# Reading the interface between a minibinder and IMP4

Our target was the Brix domain of U3 small nucleolar ribonucleoprotein protein IMP4 from Bos taurus.

Target sequence: PKVMITTSRDPSSRLKMFAKELKLVFPGAQRMNRGRHEVGALVRACKANGVTDLLVVHEHRGTPVGLIVSHLPFGPTAYFTLCNVVMRHDIPDLGTASEAKPHLIMHGFSSRLGKRVSDILRYLFPVPKDDSRRVITFANQDDYISFRHHVYKKTNHRNVELTEVGPRFELKLYMIRLGTLE

Starting binder: GRLRMPQEDAKEMFKIARRLFDDFKRAKAAGSDDSLVSAKDFGLTDEEMDKLLSFISTFFLIYAKVIEYLLNQ

Every structure and binding outcome here was estimated by computation, and none was measured.

## The second helix and the target's sheet

In our computational screen, L3V/I62T/L70V was predicted to probably weaken binding. In the binder's strand, V3 kept the backbone hydrogen bond to target L162. In its second helix, the smaller T62 lost target A139, while V70 lost target V135. Thinner packing may have hurt, though no single mutation could be blamed. The starting design remained the template, our best design so far.

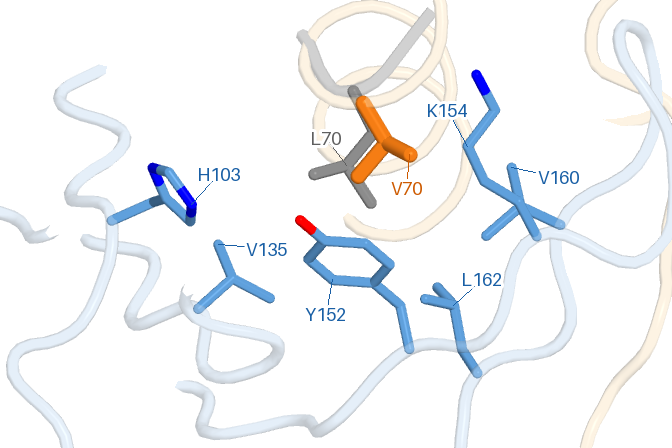
Binder mutation L70V, with the old side chain gray, the new one orange, and target residues including V135, Y152 and V160 blue. Throughout, dashed lines are the polar contacts of just the one model drawn; only those that persist from model to model count as bonds in the text.

With F14Y/V66I/L70V introduced, predicted affinity rose. In the binder's first helix, F14 had only grazed target Q141, whereas Y14, with its added hydroxyl, hydrogen-bonded to it. The larger I66 kept target I105, V135 and L162 and also reached H150. V70 again gave up target V135. The credit belonged to the set, which became the template.

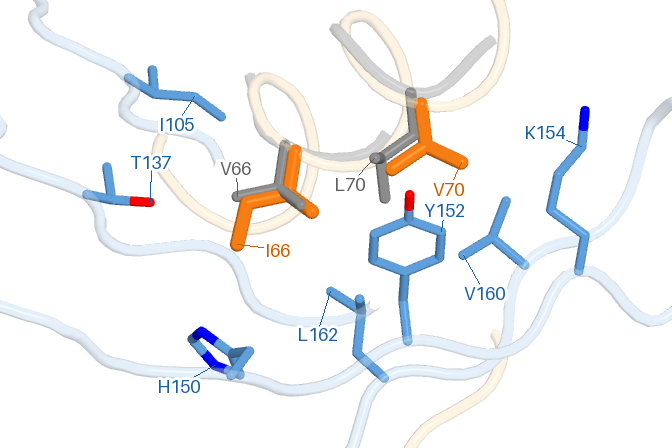
V66I/L70V among target I105, H150, Y152, V160 and L162.

The next step made L3V/I62T/Y69W, and a large predicted impairment followed. V3 kept its backbone bond, but T62 lost target A139 and R148. Farther along the second helix, Y69 had hydrogen-bonded to target H103 and rested against H103 and I105. The bulkier tryptophan lay against target H103 and Y152 without that bond. Either helix change could have contributed, and we kept the template.

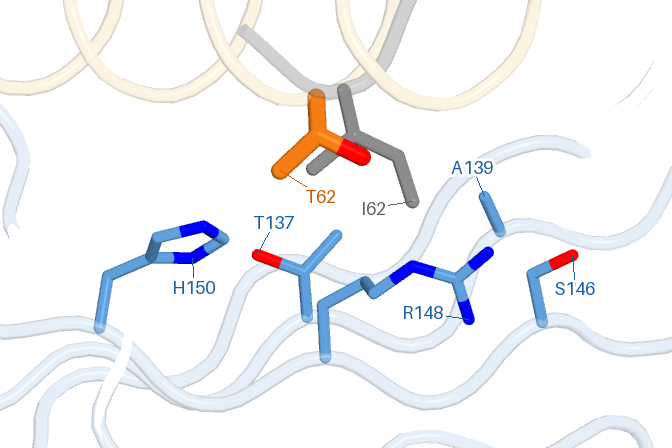
I62T beside target T137, A139 and R148.

I66Y alone was predicted to weaken binding greatly. Binder I66 had nestled among target I105, V135, H150 and L162, while the tyrosine variant could not be placed reliably. Presumably a large ring with a polar tip did not fit this mostly nonpolar pocket. Isoleucine stayed.

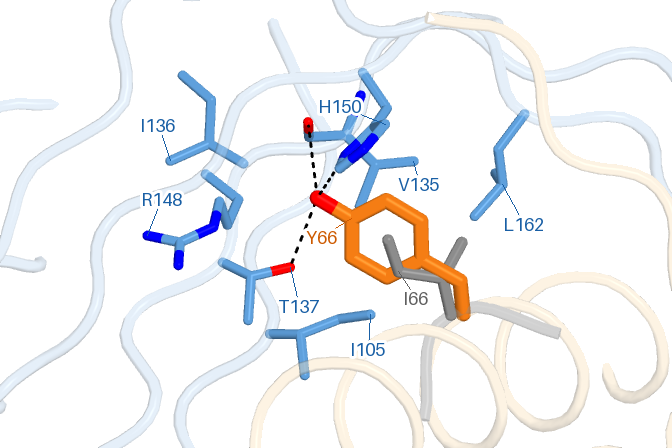
I66Y among target I105, V135, H150 and L162.

## The N-terminal strand

With L3V/F59T introduced, modelled affinity rose. V3 preserved the backbone bond to target L162, and binder M5 gained one to target V160. Valine favors strand geometry, which may have helped the pairing. However, F59T also removed a bulky hydrophobic group from the second helix, at a position with no stable target contact before or after. Both mutations entered the template.

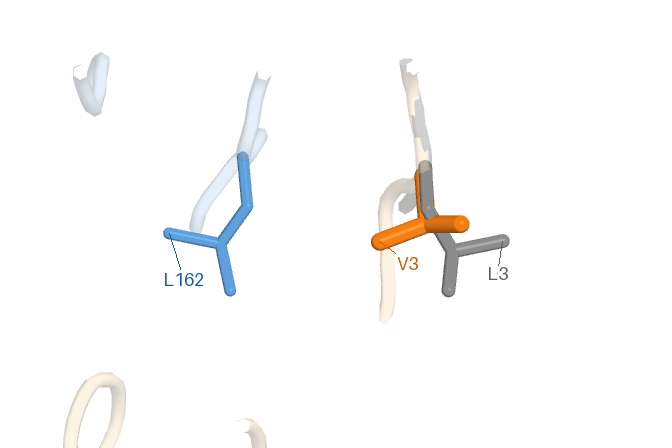
L3V beside target L162.

The binder was then changed by G1Q/R2S, and predicted binding suffered. G1 had made backbone bonds to target P92 and E164, whereas Q1 bonded to target D93. R2 had leaned on target E161, and S2 added hydrogen bonds to target E161 and T163, but binder M5 lost its pairing. Those additions perhaps could not offset a disturbed backbone. Neither mutation was kept.

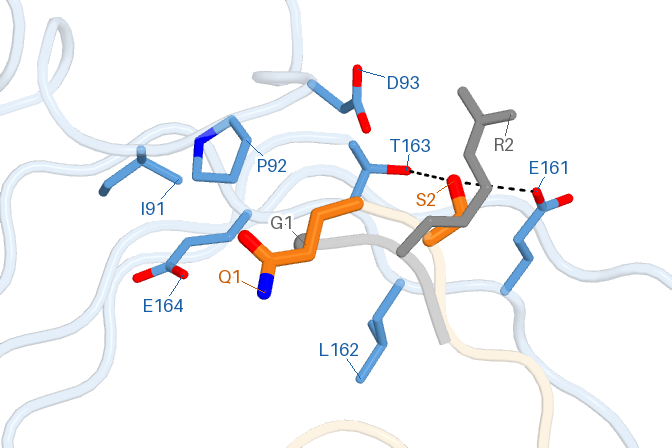
G1Q/R2S near target P92, D93, E161, T163 and E164.

## The first helix and target D142

Our screen predicted that R18Q would weaken binding. Binder R18 had formed a salt bridge with target D142, and neutral glutamine found no lasting partner. Binder K25 also lost its bridge to D142, and Y14 its bond to target Q141. This suggested that positive charge mattered beside the acidic loop. The template stood.

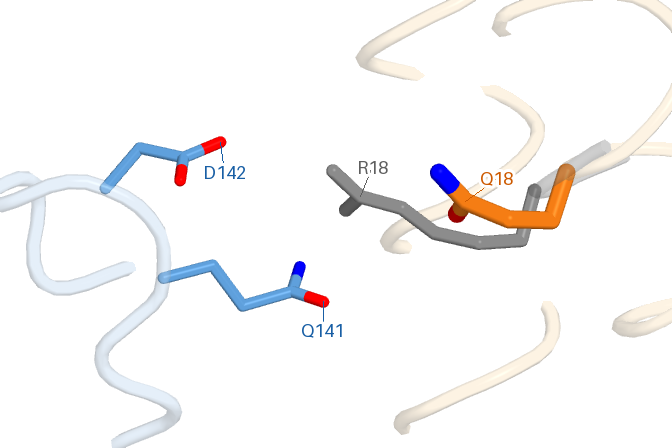
R18Q near target Q141 and D142.

With R18K/F21R introduced, expected affinity held about steady. K18 made no persistent contact, but binder position 21, where phenylalanine had merely brushed target D142, now supplied the salt bridge. An arginine one helical turn away could apparently reach the same carboxylate. The pair was not carried forward.

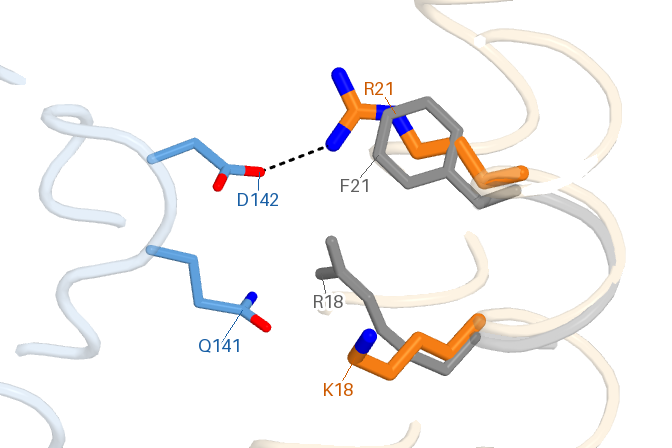
R18K/F21R near target Q141 and D142.

Next came R18K by itself, with essentially no net effect on predicted binding. The bridge from position 18 to target D142 disappeared, as did binder Y14's hydrogen bond, while binder T58 and L61 picked up target Q141. Glutamine had done much the same, but lysine kept the charge, and binder K25 kept its bridge. Charge therefore seemed more important than arginine's particular contact. The template retained R18.

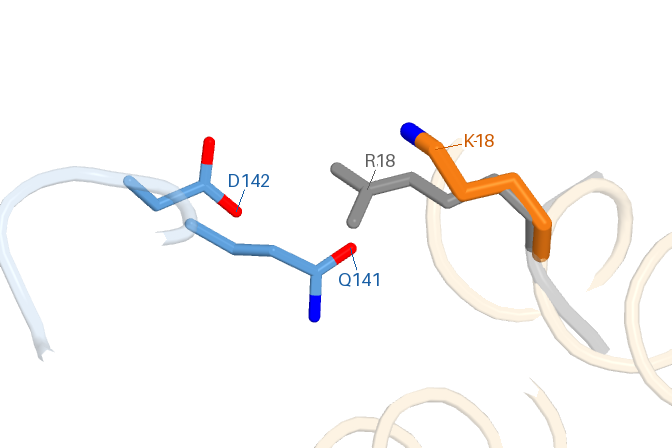
R18K near target Q141 and D142.

## Along the second helix

In the screen, I16L/I66V was predicted to leave binding about unchanged. Binder position 16, in the first helix, had no regular target partner with either side chain. V66 lost target H150 but still held I105, V135 and L162. The pocket seemed to accept either branched residue, casting doubt on V66I as the source of the earlier gain. The template was unchanged.

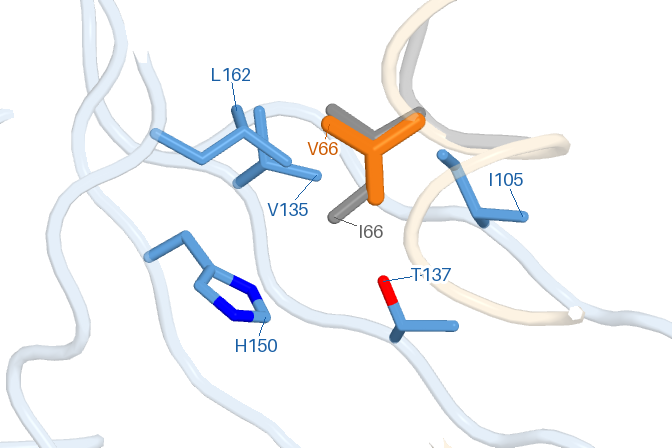
I66V among target I105, V135, H150 and L162.

With K65T/Y69S/L71E introduced, computed affinity fell sharply. Binder position 65 traded target H107 for I105. Little S69 lost the tyrosine's hold on target H103 and scarcely reached I105. L71 had covered target K154, R158 and V160, but glutamate only skimmed R158, despite the opposite charges. The helix end probably needed nonpolar bulk, although the individual costs were not separated. We kept none of these.

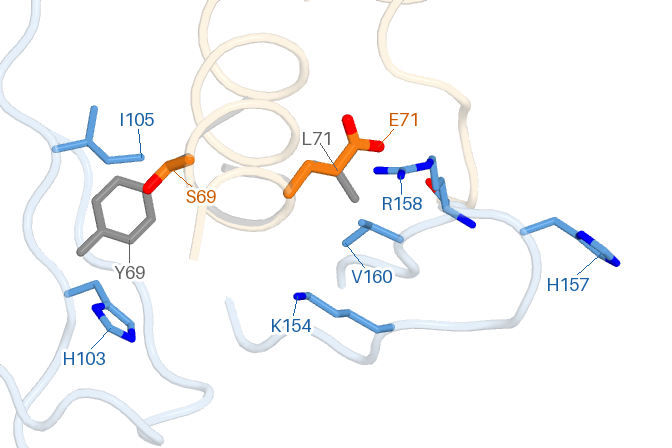
Y69S/L71E near target H103, I105, K154, R158 and V160.

The binder was changed by R4T/S32T/I62T, and predicted binding barely moved. In the strand, T4 only lightly touched target T155 and E161, where arginine had packed. Binder loop position 32 still made no stable contact, and T62 lost target A139 while keeping T137 and R148. Threonine at 62 was thus tolerated in this combination, but the template stayed.

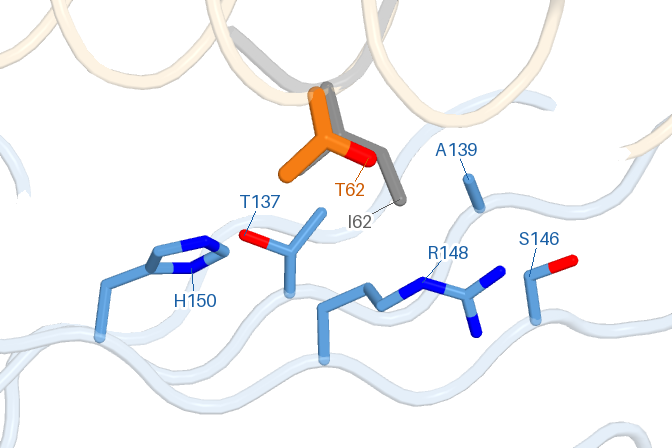
I62T beside target T137, A139 and R148.

## The binder's N-terminal tip

G1W was predicted to leave binding much as it was. W1 kept glycine's backbone bonds to target P92 and E164 and added packing against P92. The chain end apparently had room for a large ring but gained little from it. Glycine remained.

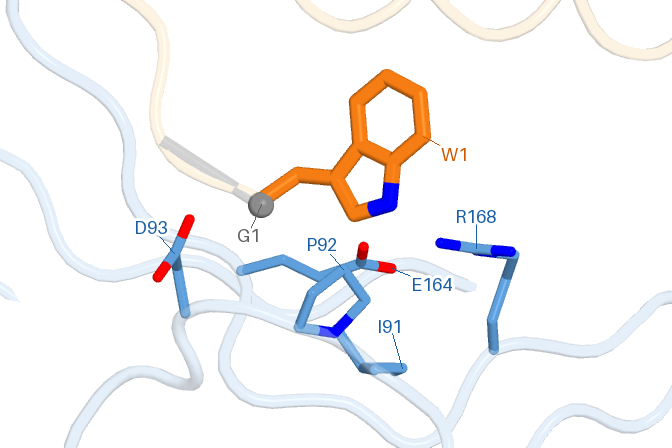
G1W near target P92, D93 and E164.

With R2M introduced, predicted affinity probably fell. Methionine lay against target E161 as arginine had, but offered that glutamate no complementary charge. Binder G1 switched a backbone bond from target E164 to D93, and M5 lost its bond to target V160. Lost attraction or looser pairing might explain the result. R2 was retained.

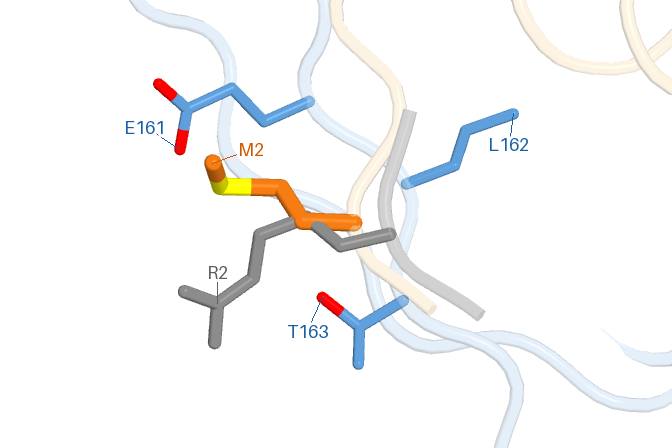
R2M beside target E161, L162 and T163.

The next step made G1K/T58Q, and modelled binding was impaired. K1 kept the backbone bond to target P92 but lost E164, and binder M5 came unpaired. In the second helix, Q58 replaced threonine's glancing contacts with hydrogen bonds to target S146 and the backbone of A139. Again, new polar contacts did not ensure a gain, perhaps because they came at the cost of bonds to water. The template stood.

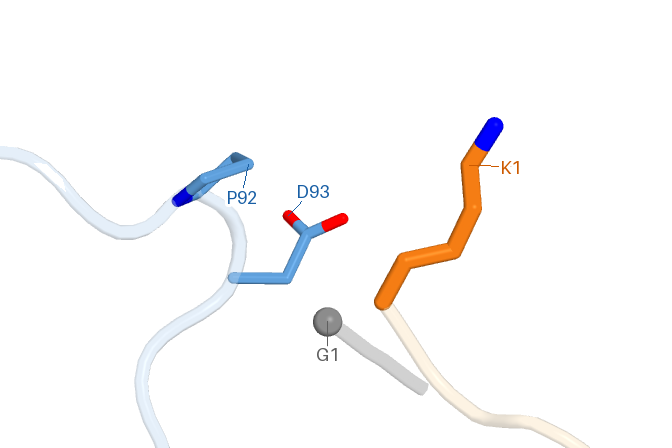
G1K near target P92 and D93.

## Around target R158

Our screen predicted that I62Q/Y69H/L71F would weaken binding greatly. Q62 exchanged packing on target A139 for a bond to the backbone of S146. H69 preserved tyrosine's contacts, and F71 extended leucine's to target H157 and N159. The contacts did not readily explain so large a loss. Burying a polar glutamine may have cost something, as may binder D22's approach to the like-charged target D142. The set was dropped.

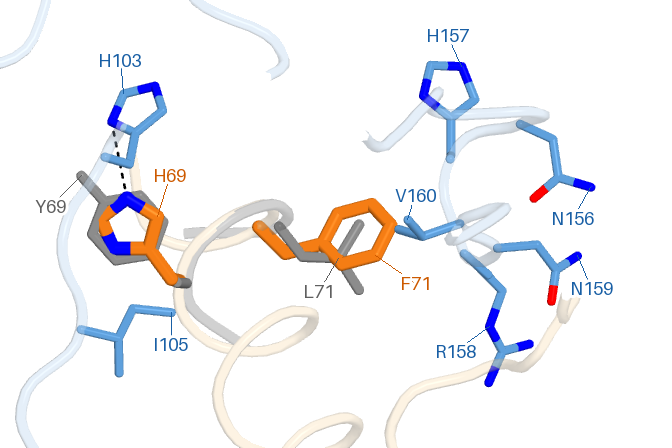
Y69H/L71F near target H103, I105, H157, R158 and V160.

With R4T introduced alone, predicted affinity rose slightly. T4 lost arginine's contact with target T155 but kept E161, and binder P6 settled against target R158. Threonine's preference for strands may have helped, and could have masked a small cost in the earlier combination with S32T/I62T. R4T joined the template.

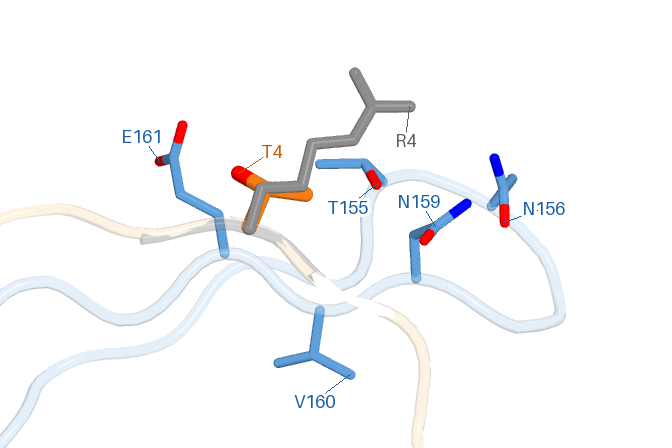
R4T beside target T155, N159, V160 and E161.

The binder was changed by P6S/R18K/L36S, with no appreciable net effect predicted. In the loop after the strand, S6 swapped proline's contact with target R158 for a backbone hydrogen bond to N159. Binder loop position 36 had no consistent partner either way. Binder K18 and K25 lacked the template's bridges to target D142, and Y14 lost target Q141, again suggesting that these exact contacts were dispensable while the charge remained. We kept the template.

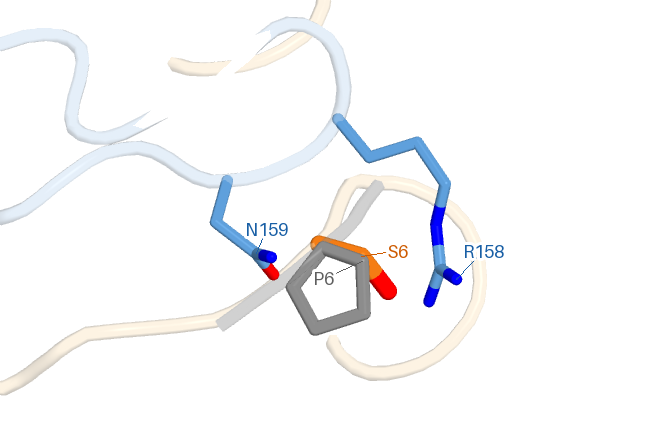
P6S near target R158 and N159.

## The whole interface

The best design carried L3V/R4T/F14Y/F59T/V66I/L70V. It was predicted to bind far better than the start, with a confidently modelled interface.

Final binder: GRVTMPQEDAKEMYKIARRLFDDFKRAKAAGSDDSLVSAKDFGLTDEEMDKLLSFISTTFLIYAKIIEYVLNQ

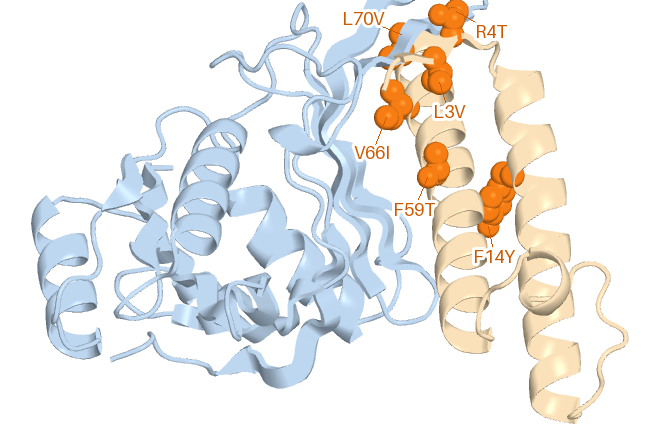
The final complex, with the target pale blue, the binder pale orange and side chains that differ from the start as orange spheres.

So what did this target want? First, the predictions favored a largely nonpolar helix face against its sheet. Binder position 66 took isoleucine or valine, but not tyrosine. The best design also kept I62 on target T137, A139 and R148, K65 on H107, Y69 on H103 and I105, and V70 and L71 around V160. Every combination that replaced binder Y69 fared far worse, though none isolated it. Polar residues at 62 were a risk, with threonine tolerated in one setting.

Second, they favored a binder strand paired with target V160 and L162, with β-branched residues at 3 and 4 and probably arginine at 2, beside target E161. Binder position 1 tolerated bulk, but variants that lost its backbone bond to target E164 tended to fare worse.

Third, they favored positive charge near target D142, with arginine or lysine at binder position 18. Binder Y14 offered a hydrogen bond to target Q141, though that bond could be lost without evident cost. The changes to avoid, by these predictions, were neutralizing position 18, overfilling the pocket at 66, stripping bulk from the end of the second helix, and trading backbone pairing or nonpolar packing for extra side-chain hydrogen bonds.